Scientist: The target is the bacterial hydrogenase assembly protein HypC: MCLAYPGKIKKIKGDKAMVDFSGIVKEVNISLAKVKAGDYVIVHAGFAIQKMTKEDAWAAIDLFAKN

The starting antibody Fv is: VH: QVQLVQSGAEVKKPGSSVKVSCKASGGNFYFSEVGWVRQAPGQGLEWVGSVLPILDKTNYARKFQGRVTITADKSSNIAYMELTSLRFEDTAVYYCARYEYTEPPSGSGSDSIEIGVWGQGTTVTVSS VL: QSALTQPPSASGSPGQSVTISCTGTYNDVEFSLPISWYQQHAGKVPKLMIFEDSKRPSGVPDRFSGSKSGNTASLTVSGLQAEDEADYYCSSYDIKTMETVFGGGTKLTVL

Backbone model:
């Protein structure tokens, strides 16, 4: 069981992508979701599991920052 | 410290329903998958299902499909597991478990991981 | 669909090493599921000892180690102590389905 958190797809190479988590960039496996650069995604257990809207992603980011 | 505090023990009749609560104290409920695991007397651990609050996404073990509903109330930081059509073999301790926010994708200050945080368990006894 | 098979019991004397196996019935050479190990003392809640095959949470002594080769994960307890007497469960998590599976458990006795 892992933390799920939104990030923005930056650069894709194969089934991996660099994902921006509010200024920190990490490699994420994208083999479970159909994504493109600029998409917002929920990352769980090192995988992008679902796209989300920019609005929903920022709402979640803002909620996290308040905690 | 993250804590998961569950509702008290229940004694139920066959054919009835039970709803167990799991209140998270500490942050990051919205971002954490909450799992439900049961243990019948003298038996092993058995996964029942889970919910991921940020997506309101649930998944249930096949054995429980159709009898279990797992929900999350994001405003109160409470997860629920409801099991219906209770049978004698549903007698067990029911645990909730949650991954603490300790290894964020952002990497911000996650030096101490409280992975696998478990509630204290809720004993459900199905008896006539 | 996946099942995790553990021996029902294991034993060792204080100071020895004991290894507990966890074997899956599903063999996906392209995608191996991460394995966790839980310790449960009688009447207590389970405690996570190993995650992602071999990583230890903070506070778990390094005499607990995990490994995985092929379809079998192993938990090794070195320098066995009386308080290590407990039940041990392996568990897998499949991110594709978000399903969790537990092994049947191994009762570790310290002689």
């Amino acid at each position: 069981m892992c933390l799920a958190y939104p990030g923005k797809i930056k650069k894709i190479k194969g089934d991996k992508a660099m994902v921006d988590f509010s200024g920190i960039v990490k490699e994420v496996n994208i083999s479970l979701a159909k994504v493109k650069a600029g998409d917002y995604v929920i990352v769980h257990a090192g995988f992008a599991i679902q796209k989300m809207t920019k609005e929903d992603a920022w709402a979640a980011i803002d909620l996290f920052a308040k905690n | 410290q993250v804590q998961l505090v569950q509702s008290g023990a229940e004694v139920k009749k066959p054919g009835s329903s039970v709803k167990v609560s799991c209140k998270a104290s500490g942050g990051n409920f919205y971002f954490s998958e909450v799992g439900w695991v049961r243990q019948a007397p003298g038996q092993g651990l058995e996964w029942v299902g889970s919910v991921l609050p940020i997506l309101d996404k649930t998944n249930y073990a096949r054995k429980f499909q159709g009898r279990v509903t797992i929900t999350a109330d994001k405003s109160s930081n409470i997860a629920y597991m409801e099991l219906t059509s209770l049978r004698f073999e549903d007698t067990a301790v029911y645990y909730c478990a949650r991954y603490e926010y300790t290894e964020p994708p952002s990497g911000s200050g996650s030096d101490s991981i409280e992975i696998g945080v478990w509630g204290q368990g809720t004993t459900v006894t199905v008896s006539s | 669909q996946s099942a995790l098979t553990q021996p029902p019991s294991a034993s060792g004397s204080p100071g020895q090493s004991v290894t507990i196996s966890c074997t899956g019935t599903y063999n996906d050479v392209e995608f191996s599921l991460p394995i966790s190990w839980y310790q449960q003392h009688a009447g207590k809640v389970p405690k996570l000892m190993i995650f992602e095959d071999s990583k230890r949470p903070s506070g778990v002594p390094d005499r607990f180690s995990g490994s995985k080769s092929g379809n079998t994960a192993s938990l090794t307890v070195s320098g066995l102590q009386a308080e290590d007497e407990a039940d041990y469960y392996c568990s897998s998590y499949d991110i594709k389905t978000m399903e969790t599976v537990f092994g049947g458990g191994t009762k570790l006795t310290v002689l």

Colleague: Every structure and outcome here reflects a computed prediction of the interface rather than a laboratory measurement.

Scientist: Numbering each chain sequentially, how does a candidate with heavy-chain p.Asn28Pro, p.Pro104Tyr and p.Ser106Thr fare?

Colleague: It is predicted to bind worse. Position 28 trades target Phe64 for Leu3, while Tyr104 loses the proline's contact with Leu3. Thr106 gives up a faint touch on target Phe21 and Ile24. The starting design remains the parent sequence.

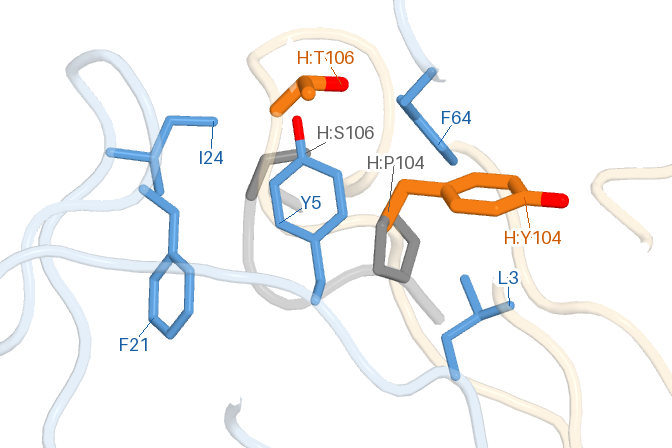
Heavy-chain p.Pro104Tyr and p.Ser106Thr, with old side chains gray, new ones orange, and target Leu3, Tyr5, Phe21, Ile24 and Phe64 blue. Dashes in these pictures mark polar contacts in a single prediction; the text goes by what most predictions agree on, which may be fewer bonds.

Scientist: What about heavy-chain p.Glu33Leu with p.Pro105His?

Colleague: That is about level by the score, so neither is kept. Leu33 rests against target His44, where glutamate makes a hydrogen bond, and His105 loses target Tyr5 and Phe21. The binder shifts, bringing heavy-chain Ile113 against target Ala45, which may compensate.

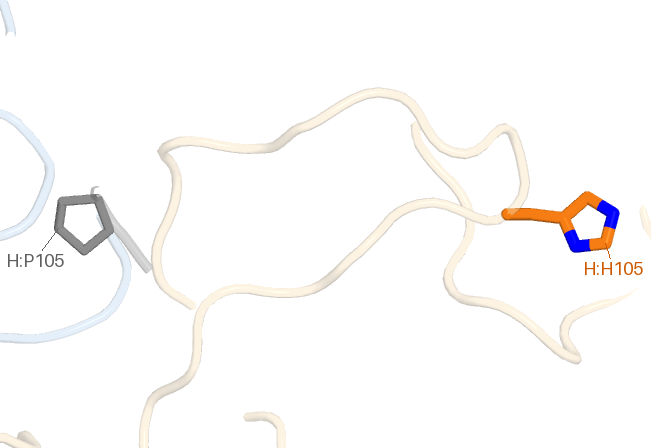
Heavy-chain p.Pro105His, with the old binder laid onto the new pose and no target residue close enough to draw.

Scientist: And heavy-chain p.Val34Ser with p.Ala97Tyr?

Colleague: This candidate is expected to be a far weaker binder, and it cannot be placed reliably on the target. Neither original residue makes steady contact with HypC, so contacts don't explain it. Disturbed packing within the antibody is one possibility.

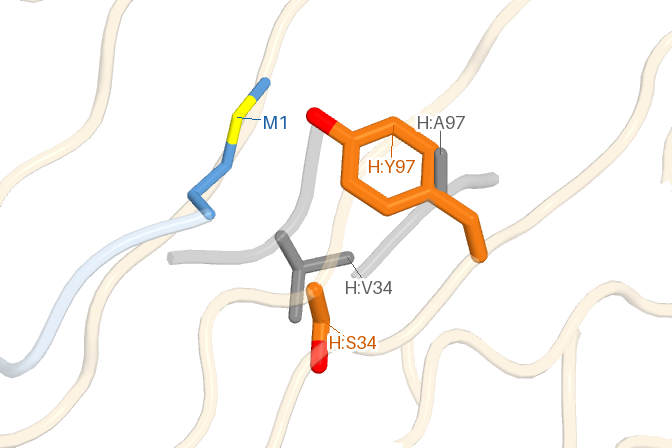
Heavy-chain p.Ala97Tyr and p.Val34Ser, shown with target Met1.

Scientist: What happens with heavy-chain p.Tyr101Asn and light-chain p.Tyr93Gln?

Colleague: Binding is much less likely, by the model. In the parent sequence, Tyr101 only grazes target Leu3, whereas Tyr93 hydrogen-bonds to target His44. Disrupting that bond could matter, but the candidate's placement is too uncertain to tell.

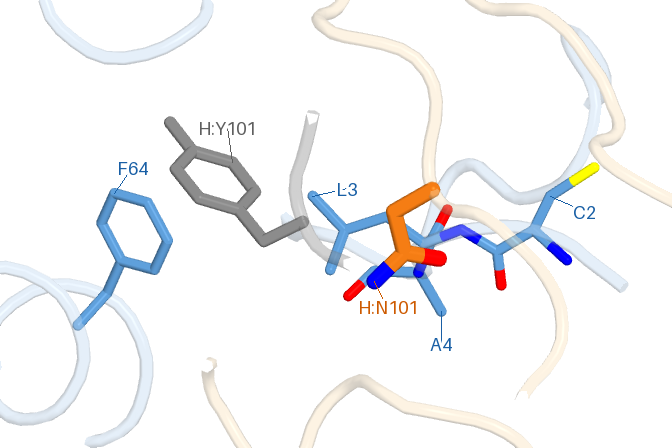
Heavy-chain p.Tyr101Asn, laid onto the earlier pose beside target Cys2, Leu3, Ala4 and Phe64.

Scientist: How about light-chain p.Phe31Val and p.Ile95Leu?

Colleague: The pair is inferior by the score, with no dependable binding arrangement. Phe31 has no consistent target partner, but Ile95 in CDR-L3 nestles among target Leu32, His44, Ala45, Phe47 and Ile49. That largely hydrophobic patch may prefer isoleucine's branching, though either substitution could be responsible.

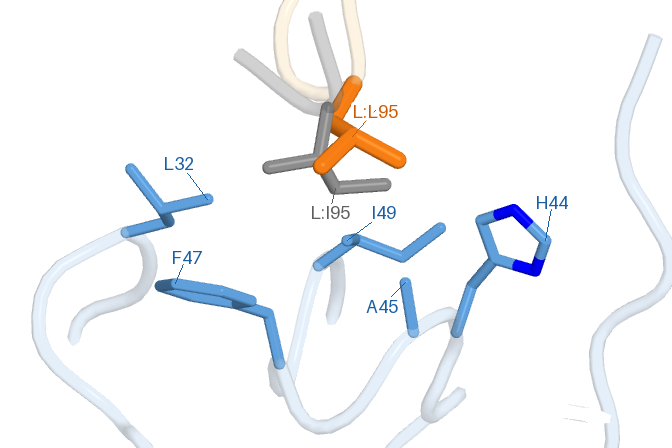
Light-chain p.Ile95Leu among target Leu32, His44, Ala45, Phe47 and Ile49.

Scientist: What do heavy-chain p.Phe31Glu, p.Leu52Ile and p.Pro104Ile give?

Colleague: Far worse predicted binding, and the new contacts are uncertain. In the parent sequence, Leu52 meets target Ala4 and Pro104 meets target Leu3. Phe31 in CDR-H1 lies against target Tyr5, Ala60 and Phe64, with a backbone hydrogen bond to Ala4. A carboxylate probably suits those nonpolar surroundings poorly.

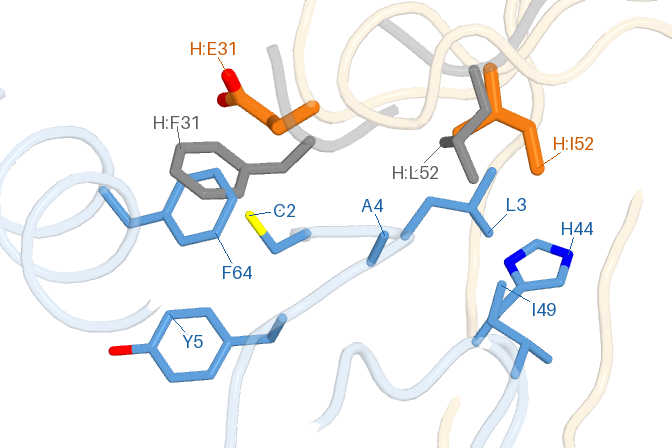
Heavy-chain p.Phe31Glu and p.Leu52Ile, with target residues including Ala4, Tyr5, His44 and Phe64.

Scientist: And heavy-chain p.Leu52Ile with p.Ser110Leu and p.Asp111Phe?

Colleague: This candidate is predicted to bind better and becomes the parent sequence. Position 52 moves from target Ala4 to His44, and Leu110, like the serine, has no steady contact. Phe111 in CDR-H3 covers target Ala45 and Gly46, which aspartate leaves alone. Such small residues plausibly let a flat ring lie close.

As the binder shifts, heavy-chain Glu103 forms a salt bridge with target Lys26, heavy-chain Ile113 reaches target Ala45, and light-chain Phe31 reaches target Leu32. In exchange, heavy-chain Pro105 leaves target Tyr5 and Phe21, and light-chain Ile95 leaves target Ala45.

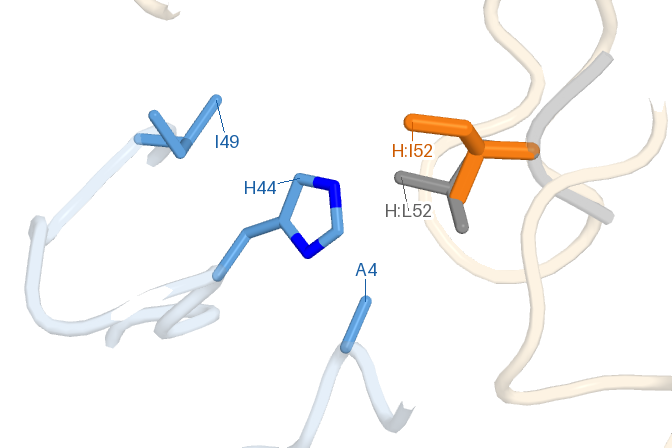
Heavy-chain p.Leu52Ile beside target Ala4, His44 and Ile49.

Scientist: From there, what about heavy-chain p.Asn28Arg and light-chain p.Phe31Tyr?

Colleague: A stronger binder is expected, and both are carried forward. Arg28 keeps the contact with target Phe64, reaches Asn67 and hydrogen-bonds to the backbone of each. Tyr31 preserves the ring's contacts with target Leu32 and Phe47 and adds a hydrogen bond to Ser31. Both seem to add polar bonds without sacrificing packing.

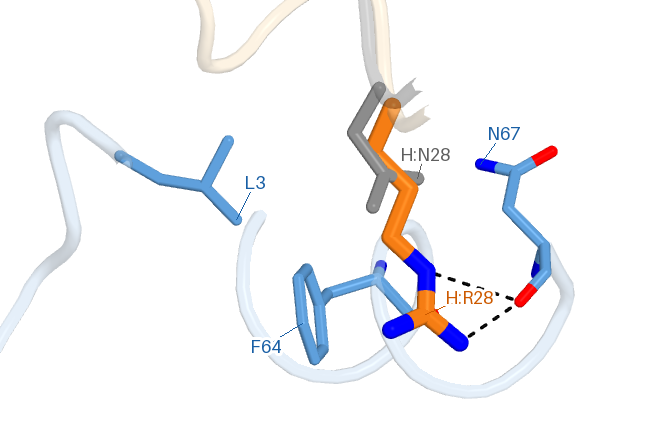
Heavy-chain p.Asn28Arg with target Leu3, Phe64 and Asn67.

Scientist: How do heavy-chain p.Phe31Leu and p.Phe111Tyr compare?

Colleague: They are far inferior by the score. Phe31 touches target Leu3, Tyr5, Ala60, Leu63 and Phe64 and bonds to the Ala4 backbone, but leucine retains only Phe64. The hydrogen bond from heavy-chain Glu33 to target His44 also goes. Tyr111 still covers target Ala45 and Gly46, so the contacts point toward position 31, without clearing the tyrosine.

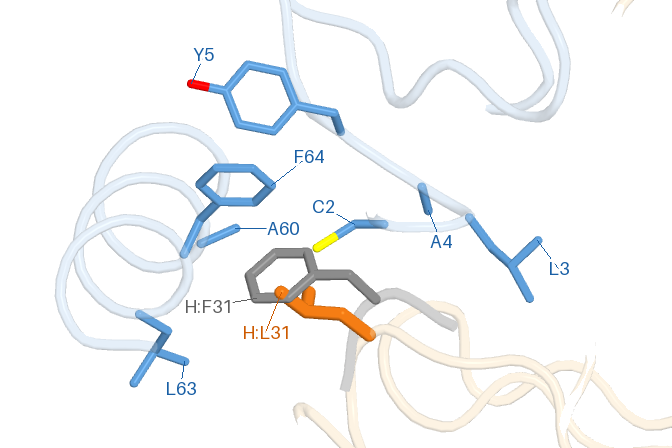
Heavy-chain p.Phe31Leu amid target residues including Leu3, Tyr5, Ala60, Leu63 and Phe64.

Scientist: What about heavy-chain p.Ile52Phe and p.Phe111Asp, plus light-chain p.Leu33Gln?

Colleague: That candidate is predicted to bind much worse. Asp111 abandons target Ala45 and Gly46 and merely brushes Met1. Phe52 turns marginal contacts into packing against target Cys2 and His44, while Gln33 stays peripheral, like the leucine. The binder moves, separating heavy-chain Phe31 from target Tyr5 and heavy-chain Ile54 from target Ala4 and Ile42. Those losses apparently outweigh the gains.

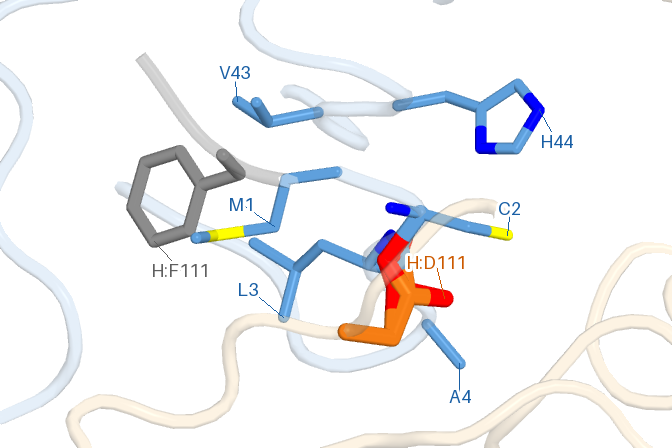
Heavy-chain p.Phe111Asp, with the old binder laid onto the new pose near target Met1, Cys2, Leu3, Ala4, Val43 and His44.

Scientist: And heavy-chain p.Tyr101Arg with p.Phe111Tyr?

Colleague: By the model, it is far less likely to bind, and no trustworthy arrangement emerges. In the parent sequence, Tyr101 contacts target Met1, Cys2, Leu3 and Ala45, and Phe111 covers target Ala45 and Gly46. A positive charge may be unwelcome near the target's amino terminus, but Tyr111 is now common to two much poorer candidates.

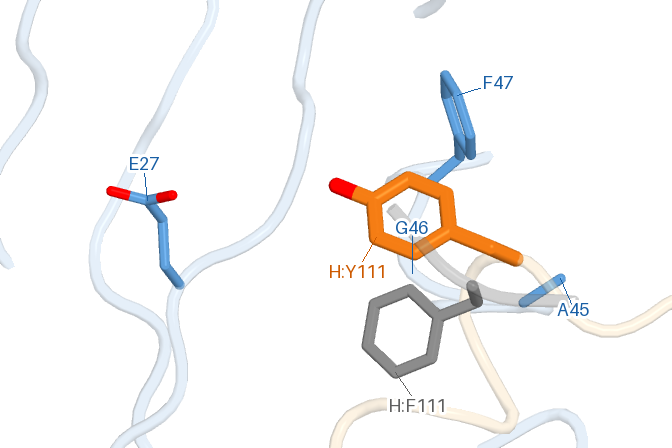
Heavy-chain p.Phe111Tyr, laid onto the earlier pose beside target Glu27, Ala45, Gly46 and Phe47.

Scientist: What comes of heavy-chain p.Leu55Phe and p.Tyr101Phe?

Colleague: The expectation is a much weaker binder. Leu55 in CDR-H2 fits against the target's strand residues Ile42, Ile49 and Gln50. Phenylalanine keeps Ile42 but otherwise meets Ala4, Met52 and Ala60. Phe101 keeps target Leu3 and trades its other partners for Phe64. The binder repositions, perhaps to accommodate the bulk at 55, and heavy-chain Phe31 loses target Leu3 and Tyr5.

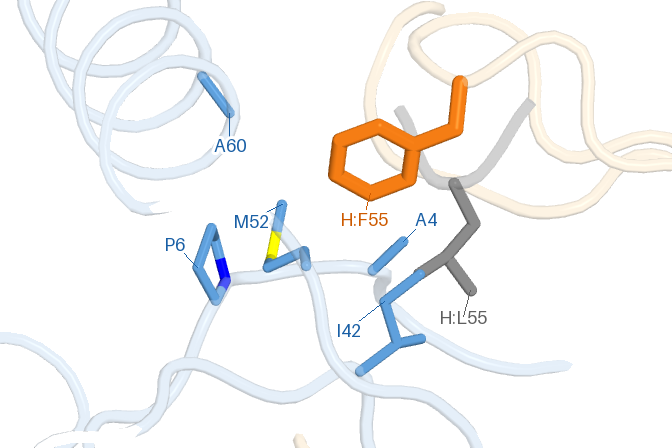
Heavy-chain p.Leu55Phe, with the old binder laid onto the new pose near target Ala4, Pro6, Ile42, Met52 and Ala60.

Scientist: How about heavy-chain p.Pro53Val and p.Tyr101Glu?

Colleague: This candidate is superior by the score and becomes the parent sequence. Position 53 has no steady target contact either way. Glu101 gives up target Met1 and Cys2, keeps Leu3 and hydrogen-bonds to the Ala45 backbone. Heavy-chain Phe31 gains a backbone bond to target Leu3, though light-chain Ile95 loses target Ile49. The new bonds may explain the gain, but valine could also help by reshaping its loop.

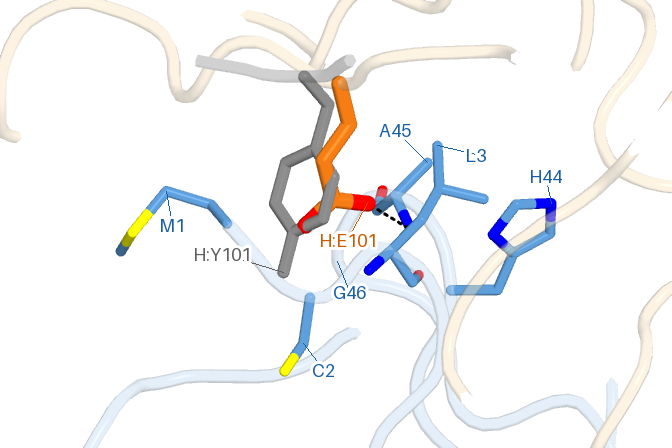
Heavy-chain p.Tyr101Glu with target Met1, Cys2, Leu3, His44, Ala45 and Gly46.

Scientist: What about heavy-chain p.Phe111Gln and light-chain p.Lys96Met?

Colleague: Predicted binding is far worse. Gln111 still meets target Ala45 and Gly46, though a flexible amide may cover them less well than a ring. Met96 only skims target Leu32, against which the lysine rests, and light-chain Tyr31 loses target Ser31, Leu32 and Phe47. The light chain's hold appears to loosen.

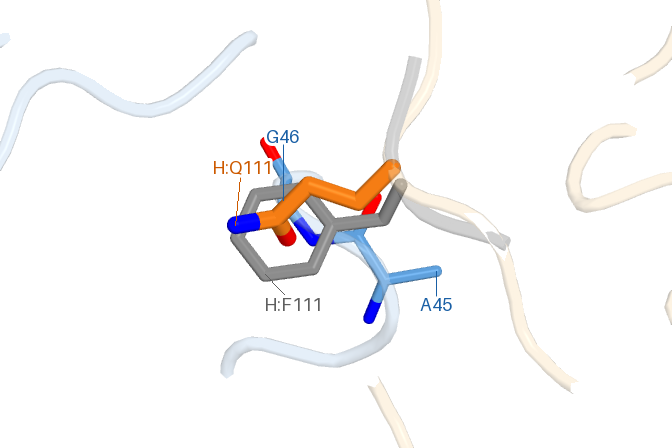
Heavy-chain p.Phe111Gln beside target Ala45 and Gly46.

Scientist: And heavy-chain p.Arg28Asn, p.Glu103Pro and p.Ile113Glu?

Colleague: That combination is much less likely to bind, by the model. Asn28 keeps little of the contact with target Phe64. Pro103 exchanges the salt bridge to target Lys26 for contacts with Leu3, Tyr5 and Phe64. Glu113 leaves target His44 and Ala45 for Cys2 and the Met1 backbone. The binder shifts and loses its bonds to the target's Leu3 and Ala45 backbones, and the new contacts seem a poor replacement.

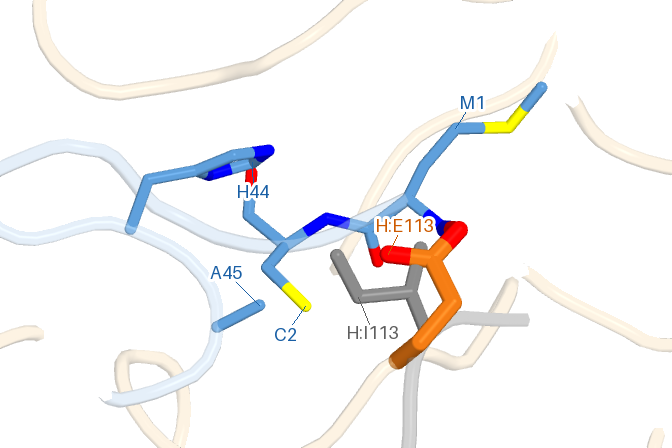
Heavy-chain p.Ile113Glu with target Met1, Cys2, His44 and Ala45.

Scientist: Which design is best overall?

Colleague: The one carrying heavy-chain p.Asn28Arg, p.Leu52Ile, p.Pro53Val, p.Tyr101Glu, p.Ser110Leu and p.Asp111Phe, plus light-chain p.Phe31Tyr. It is predicted to bind far better than the start, with a confidently modelled interface.

Its sequence is: VH: QVQLVQSGAEVKKPGSSVKVSCKASGGRFYFSEVGWVRQAPGQGLEWVGSVIVILDKTNYARKFQGRVTITADKSSNIAYMELTSLRFEDTAVYYCARYEETEPPSGSGLFSIEIGVWGQGTTVTVSS VL: QSALTQPPSASGSPGQSVTISCTGTYNDVEYSLPISWYQQHAGKVPKLMIFEDSKRPSGVPDRFSGSKSGNTASLTVSGLQAEDEADYYCSSYDIKTMETVFGGGTKLTVL

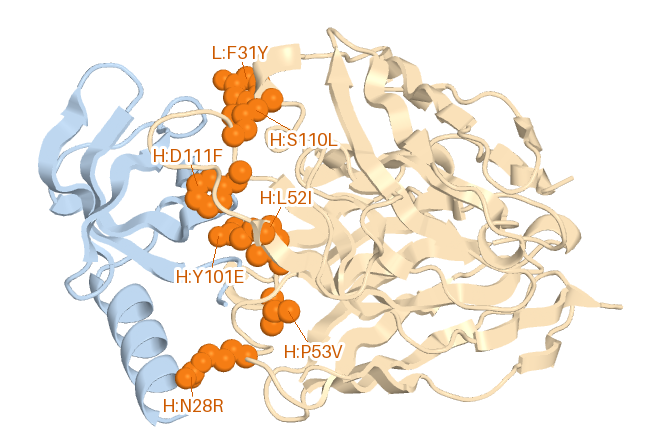
The whole final complex, with the target pale blue, the binder pale orange and side chains that differ from the start as orange spheres.

Scientist: So what does HypC want from a binder?

Colleague: The predictions favor close hydrophobic packing supported by well-placed polar bonds, although every substitution comes in a group, so individual roles are inferred. On the heavy chain, they favor phenylalanine at 31 against target Tyr5, Ala60 and Phe64, and phenylalanine at 111 over target Ala45 and Gly46. Aliphatic side chains suit heavy-chain 54, 55 and 113 and light-chain 95, along the target stretch from Ile42 to Gln50.

For polar partners, they favor heavy-chain Glu101 at the target's Ala45 backbone and heavy-chain Glu103 at target Lys26, with heavy-chain Glu33 and light-chain Tyr93 bonding to target His44. Heavy-chain Arg28 lies against target Phe64, while light-chain Tyr31 and Lys96 hold target Leu32, the tyrosine also bonding to target Ser31.

They weigh against a smaller or charged residue at heavy-chain 31, a more polar one at 111, and extra bulk at 55. They also disfavor gaining new contacts at the price of pulling heavy-chain Phe31 or light-chain Tyr31 away from the target.